Nanobody variants against a Hymenobacter STAS/SEC14 domain-containing protein

Target, a STAS/SEC14 domain-containing protein from Hymenobacter: MMPLLYFENAMGRVLEHPNGYALIRYHAGKRTLADVQDLLTNLGRLLQKRGWFKLLSDQRLLSPLSEEEQALILDYWQARQFMFGATVGAVLLANNHNTRLSFARVREQAHGSLRYHQFDSELAADVWLRQLER

Starting nanobody, numbered sequentially: QVQLVESGGGLVQAGGTLKLSCAASGSTSSINLYAWYRQAPGKQRELVASIASNGKTAYADSVKGRFTISKDNAENTLYLRMNSLKPEDTAVYYCKAFSFPDGRLSTYWGQGTQVTVSS

All structures and effects on binding described here were computed, not measured in an experiment.

Variant 1. Asn32→Val in CDR1 was predicted to be beneficial and became the running best. The asparagine had rested against target Met83, and valine reached target Ala79 as well, suggesting that a small hydrophobic side chain suits this nonpolar patch. Binder Ser50 and Ala58 meanwhile lost contact with target Phe82.

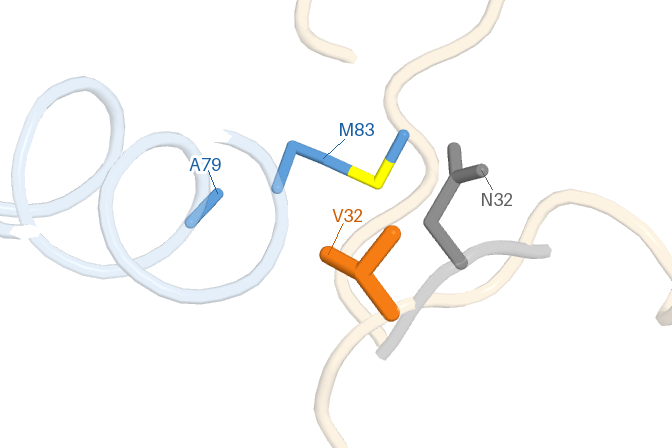
Asn32→Val, with the old side chain in gray, the new one in orange, and target Ala79 and Met83 in blue. Each close-up shows one of several predicted models, with close polar atoms joined by dashes; the text follows the consensus of the predictions, so the two can differ.

Variant 2. With Phe100→His in CDR3, predicted affinity fell sharply. Phenylalanine had lain against target Tyr76 and Arg80, whereas histidine met only target Met83. The smaller, more polar ring was probably a poor substitute for a nonpolar surface.

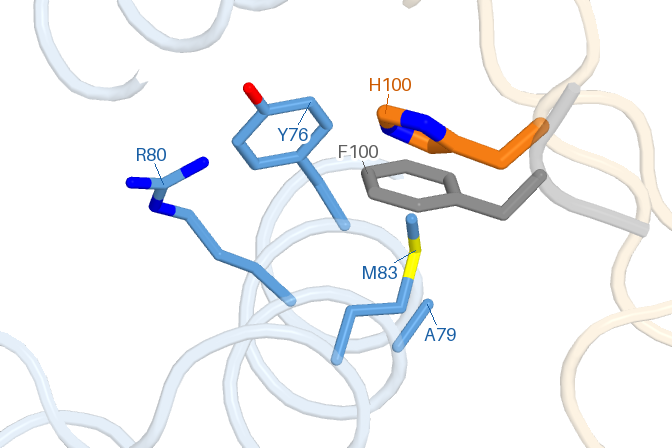
Phe100→His beside target Tyr76, Ala79, Arg80 and Met83.

Variant 3. Val32→Thr was inferior to the running best by the score. Threonine kept target Met83 but lost Ala79, and a salt bridge gained between binder Asp102 and target Arg45 did not compensate. Threonine resembles valine in shape, so its hydroxyl was the likely liability.

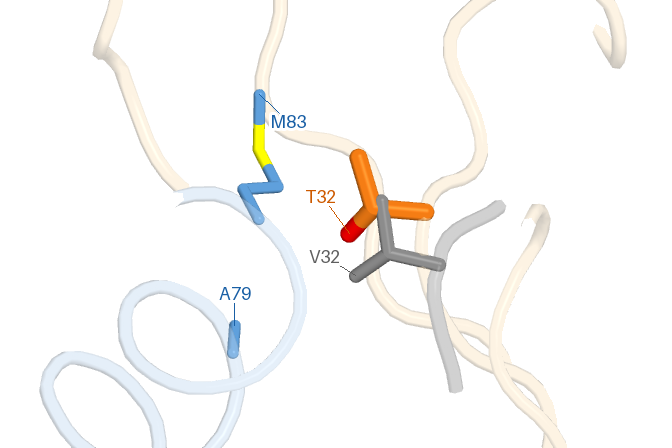
Val32→Thr with target Ala79 and Met83.

Variant 4. Arg104→Thr in CDR3 greatly decreased predicted affinity. Arginine had stretched along target Gln37 and Thr41 and formed a salt bridge with Asp38. The short, uncharged threonine exchanged all this for a hydrogen bond to target Arg45, apparently a poor trade.

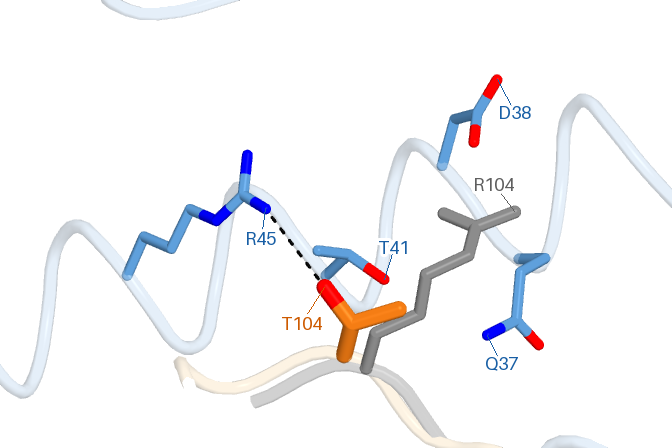
Arg104→Thr among target Gln37, Asp38, Thr41 and Arg45.

Variant 5. Leu33→Val, Phe98→Trp and Leu105→Asp together were predicted to be strongly deleterious. Leu33 had contacted target Phe82, Phe98 target Asp75 and Ala79, and the Leu105 side chain target Asp75 and Tyr76. The variant could not be placed reliably, so repulsion between the new aspartate and target Asp75 is only a possible cause.

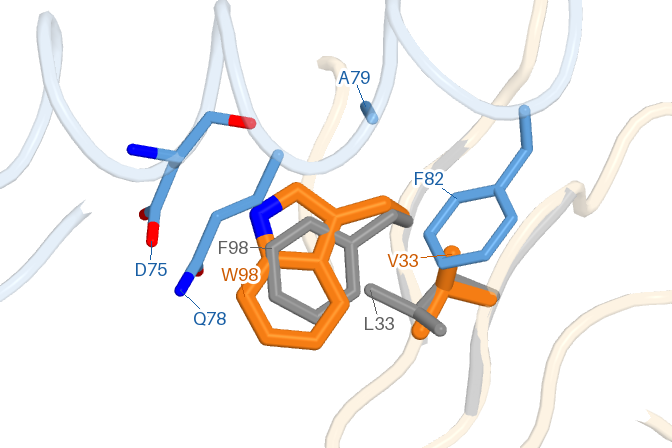
Phe98→Trp and Leu33→Val, laid onto the earlier design's pose, with target Asp75, Gln78, Ala79 and Phe82.

Variant 6. Predicted affinity was far lower with Lys96→Arg, Leu105→Trp and Thr107→Lys. The original residues had all engaged target Asp75, Lys96 through a salt bridge. Larger side chains may have crowded that area, but the modelled binding mode was too uncertain to tell.

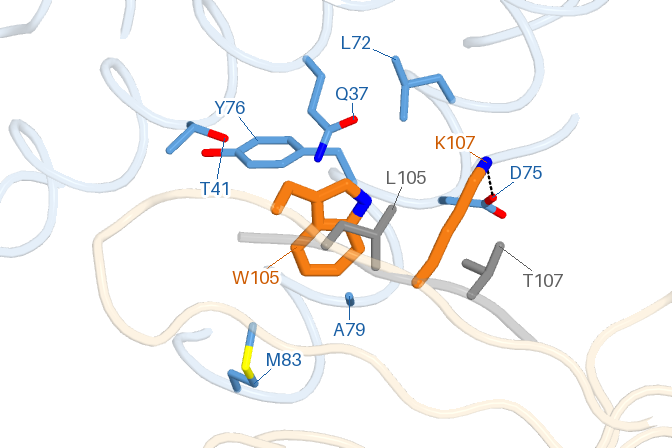
Leu105→Trp and Thr107→Lys with target residues including Gln37, Leu72, Asp75 and Tyr76.

Variant 7. The combination of Leu33→Asn, Ala52→Leu and Phe100→Lys was markedly inferior by the score. Leu33 and Ala52 had both touched target Phe82, and Phe100 had met target Tyr76 and Arg80. No dependable complex emerged; the loss of hydrophobic side chains at binder positions 33 and 100 may have contributed.

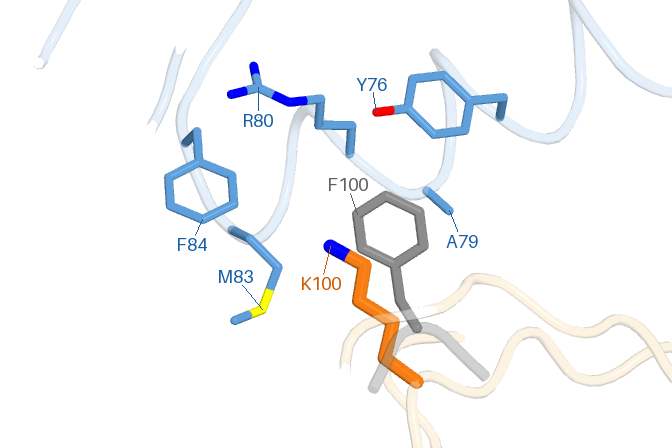
Phe100→Lys, laid onto the earlier design's pose, with target Tyr76, Ala79, Arg80, Met83 and Phe84.

Variant 8. Phe98→Leu, Arg104→Lys and Thr107→Ser lowered predicted affinity. Leu98 retained target Asp75 but not Ala79, and Ser107 only grazed Asp75. Lys104, though still positive, lost the salt bridge to target Asp38. Binder Gln44 gained a hydrogen bond to target Glu67, while binder Asp102 lost its backbone hydrogen bond to target Arg45. The cost could not be assigned to any single replacement.

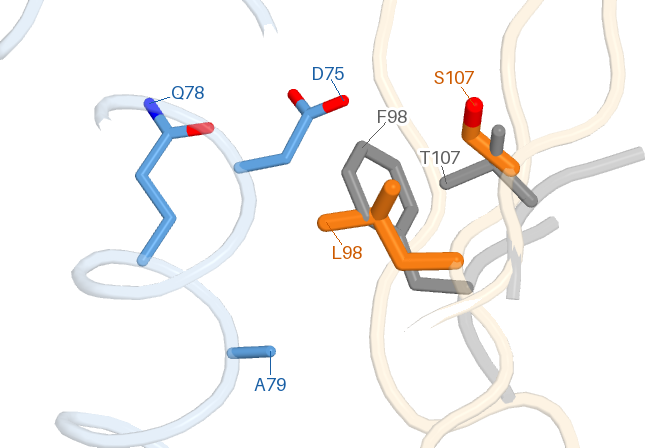
Phe98→Leu and Thr107→Ser near target Asp75, Gln78 and Ala79.

Variant 9. When Leu33→Phe, Phe100→Asp and Arg104→Lys were combined, predicted affinity fell steeply. The original residues had engaged target Phe82, Tyr76 and Asp38, respectively, among others. Without a trustworthy placement of the variant, contacts could not explain the decline.

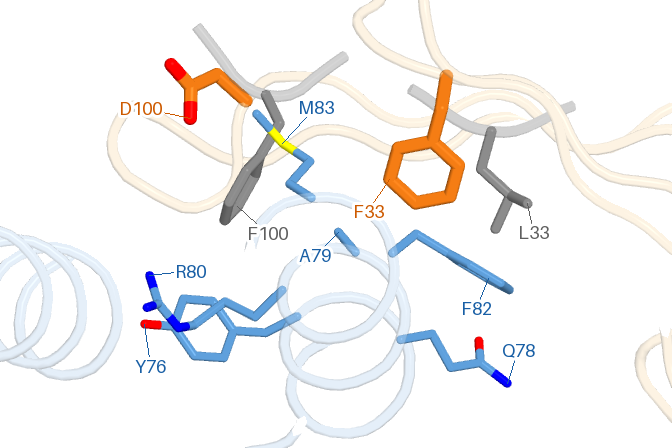
Phe100→Asp and Leu33→Phe with target residues including Tyr76, Arg80 and Phe82.

Variant 10. Arg104→Asp was predicted to be highly deleterious. Aspartate merely brushed target Gln37, Thr41 and Arg45, and the salt bridge to target Asp38 disappeared. As with threonine and lysine, the result suggested that this site favors the reach and positively charged guanidinium group of arginine.

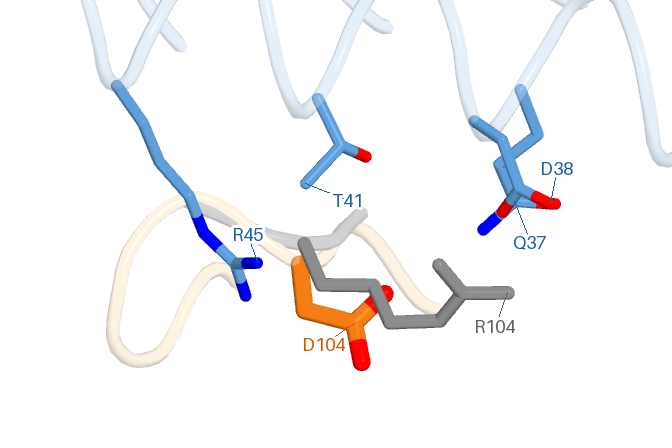
Arg104→Asp among target Gln37, Asp38, Thr41 and Arg45.

Variant 11. Gly103→Asn raised predicted affinity and joined Val32 in the running best. Glycine had scarcely reached target Thr41 and Tyr76. Asparagine settled against target Gly44 and Arg45, hydrogen-bonded to Gln48 and Arg80, and made a backbone hydrogen bond to Tyr76. Its amide probably filled an unused polar site. Neighboring binder Asp102 also gained a salt bridge with target Arg45.

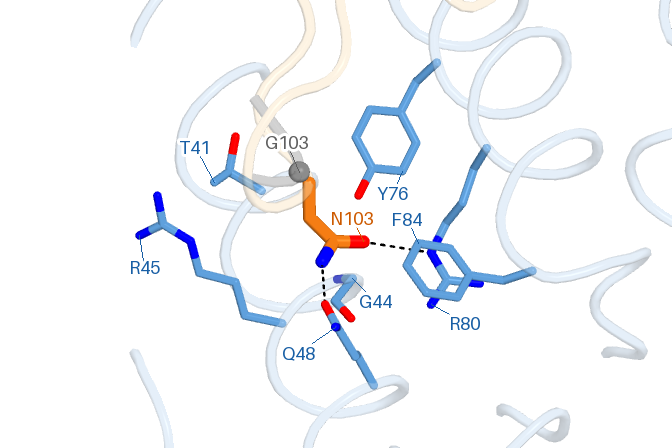
Gly103→Asn with target residues including Gly44, Arg45, Gln48, Tyr76 and Arg80.

Variant 12. Phe98→Tyr was predicted to be neutral and did not displace the running best. Either ring lay against target Asp75 and Ala79, and the added hydroxyl found no evident partner.

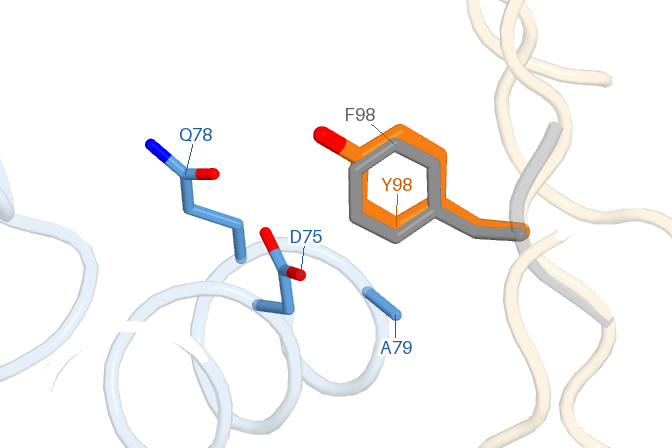
Phe98→Tyr beside target Asp75, Gln78 and Ala79.

Variant 13. Asn103→Gln left predicted affinity about the same, so asparagine stayed. Glutamine preserved the existing interactions, adding contact with target Phe84 and a further hydrogen bond to target Tyr76. Either amide seemed to fit; the contacts did not explain why the additions brought no gain.

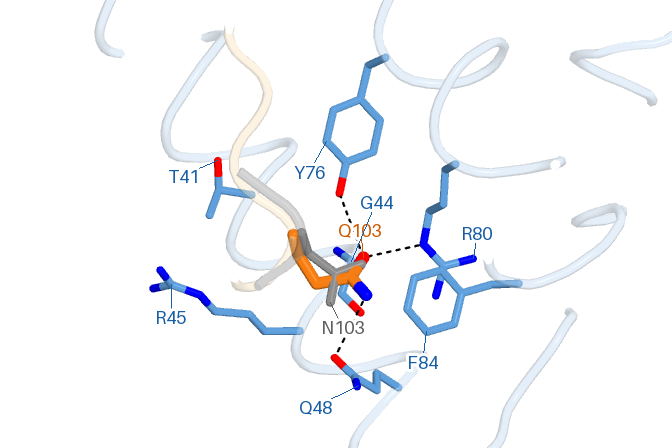
Asn103→Gln with target residues including Gln48, Tyr76, Arg80 and Phe84.

Variant 14. Ala58→Glu, Phe98→Tyr and Phe100→Leu together were superior by the score, and all three entered the running best. Leu100 kept target Tyr76 and Arg80 while exchanging Ala79 for Met83. Tyr98 made the same contacts as phenylalanine, and binder position 58, in CDR2, had no consistent contact before or after. Tyr98 alone had been neutral, which hinted at the other replacements, but neither was tested separately.

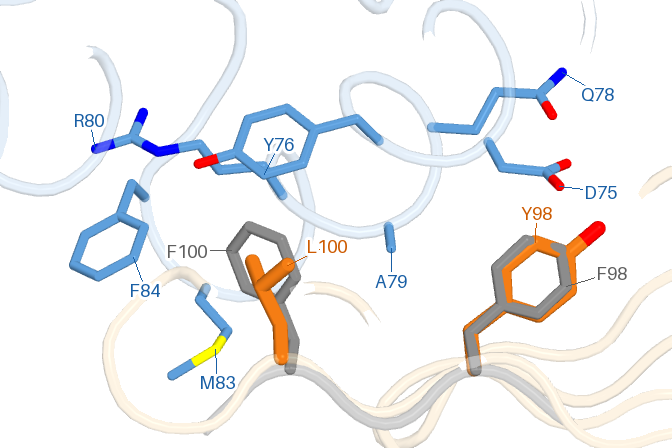
Phe100→Leu and Phe98→Tyr with target residues including Asp75, Tyr76, Ala79, Arg80 and Met83.

Variant 15. Asp102→Gln was predicted to be neutral and was not kept. The salt bridge with target Arg45 vanished while the backbone hydrogen bond to it persisted, implying that the negative charge contributed little on balance.

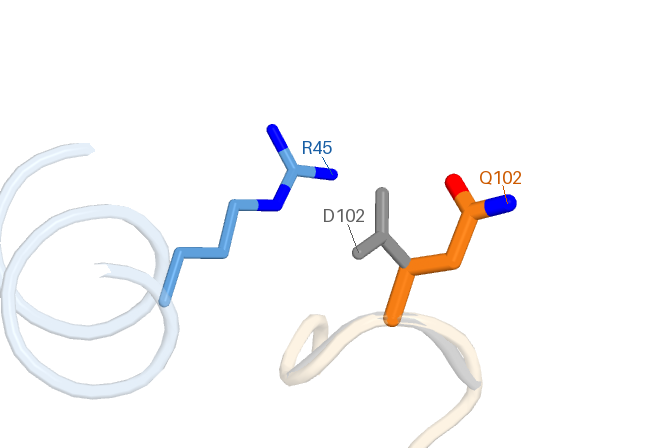
Asp102→Gln beside target Arg45.

Variant 16. After Val32→Tyr, predicted affinity decreased greatly. Tyrosine touched target Phe82 in addition to Ala79 and Met83, but binder Lys96 lost its salt bridge with target Asp75, and binder Tyr98 lost contact with target Asp75 and Ala79. The bulky ring plausibly pushed that part of CDR3 off the helix.

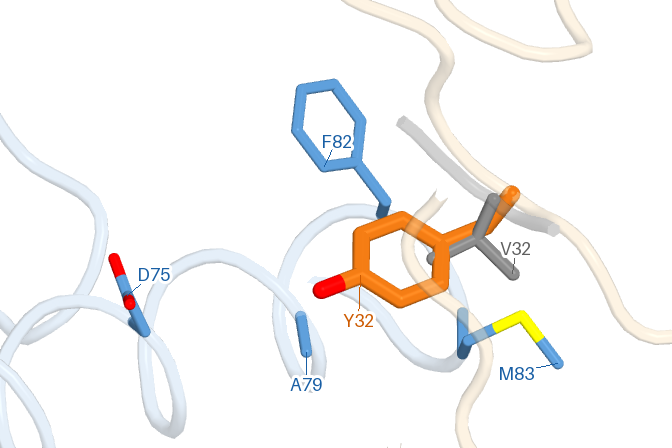
Val32→Tyr with target Asp75, Ala79, Phe82 and Met83.

Variant 17. Lys96→Tyr was far inferior to the running best by the score. The salt bridge to target Asp75 gave way to a hydrogen bond. New contacts of binder Val32 with target Phe82, and of binder Leu100 with target Ala79, did not make up for it, so the charge pairing was probably important.

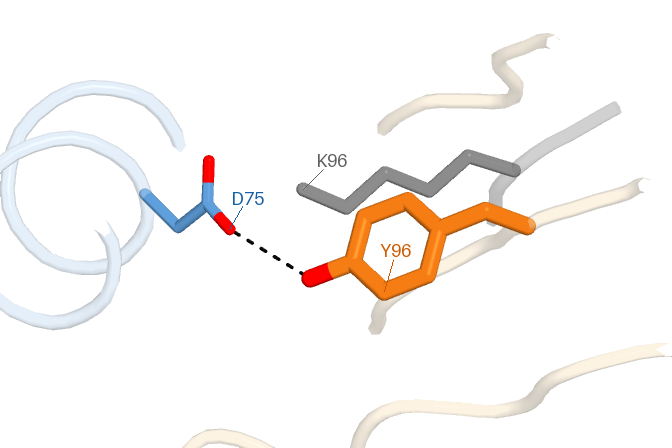
Lys96→Tyr beside target Asp75.

The best design overall was variant 14, carrying Asn32→Val, Ala58→Glu, Phe98→Tyr, Phe100→Leu and Gly103→Asn. Its predicted affinity was far higher than that of the starting nanobody, and its interface was modelled with confidence.

Final sequence: QVQLVESGGGLVQAGGTLKLSCAASGSTSSIVLYAWYRQAPGKQRELVASIASNGKTEYADSVKGRFTISKDNAENTLYLRMNSLKPEDTAVYYCKAYSLPDNRLSTYWGQGTQVTVSS

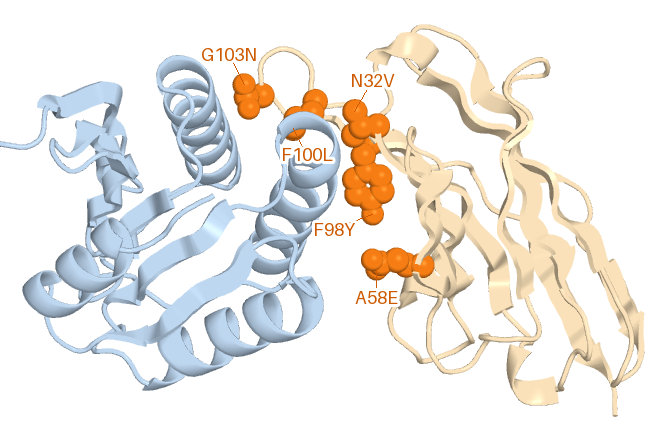
The whole final complex, with the target in pale blue, the binder in pale orange and the side chains that differ from the start as orange spheres.

Against this helical surface, the predictions favor a binder that combines nonpolar packing with specific polar anchors, mostly in CDR3. Binder Lys96 and Arg104 supply the salt bridges to target Asp75 and Asp38, and an amide at binder position 103 reaches target Gln48 and Arg80. The packing is best served by a small hydrophobic residue at binder position 32 against target Ala79 and Met83, phenylalanine or tyrosine at 98, and leucine or phenylalanine at 100. Binder Leu33 and Ala52 cover target Phe82, while binder Leu105 lies on target Asp75 and Tyr76 and makes a backbone hydrogen bond to Gln37, although these positions were varied only in combinations. The charge at binder position 102 appears dispensable. The predictions disfavor giving up Lys96 or Arg104, putting polar side chains at 32 or 100, and adding bulk at 32, where a local gain in contact came with losses elsewhere.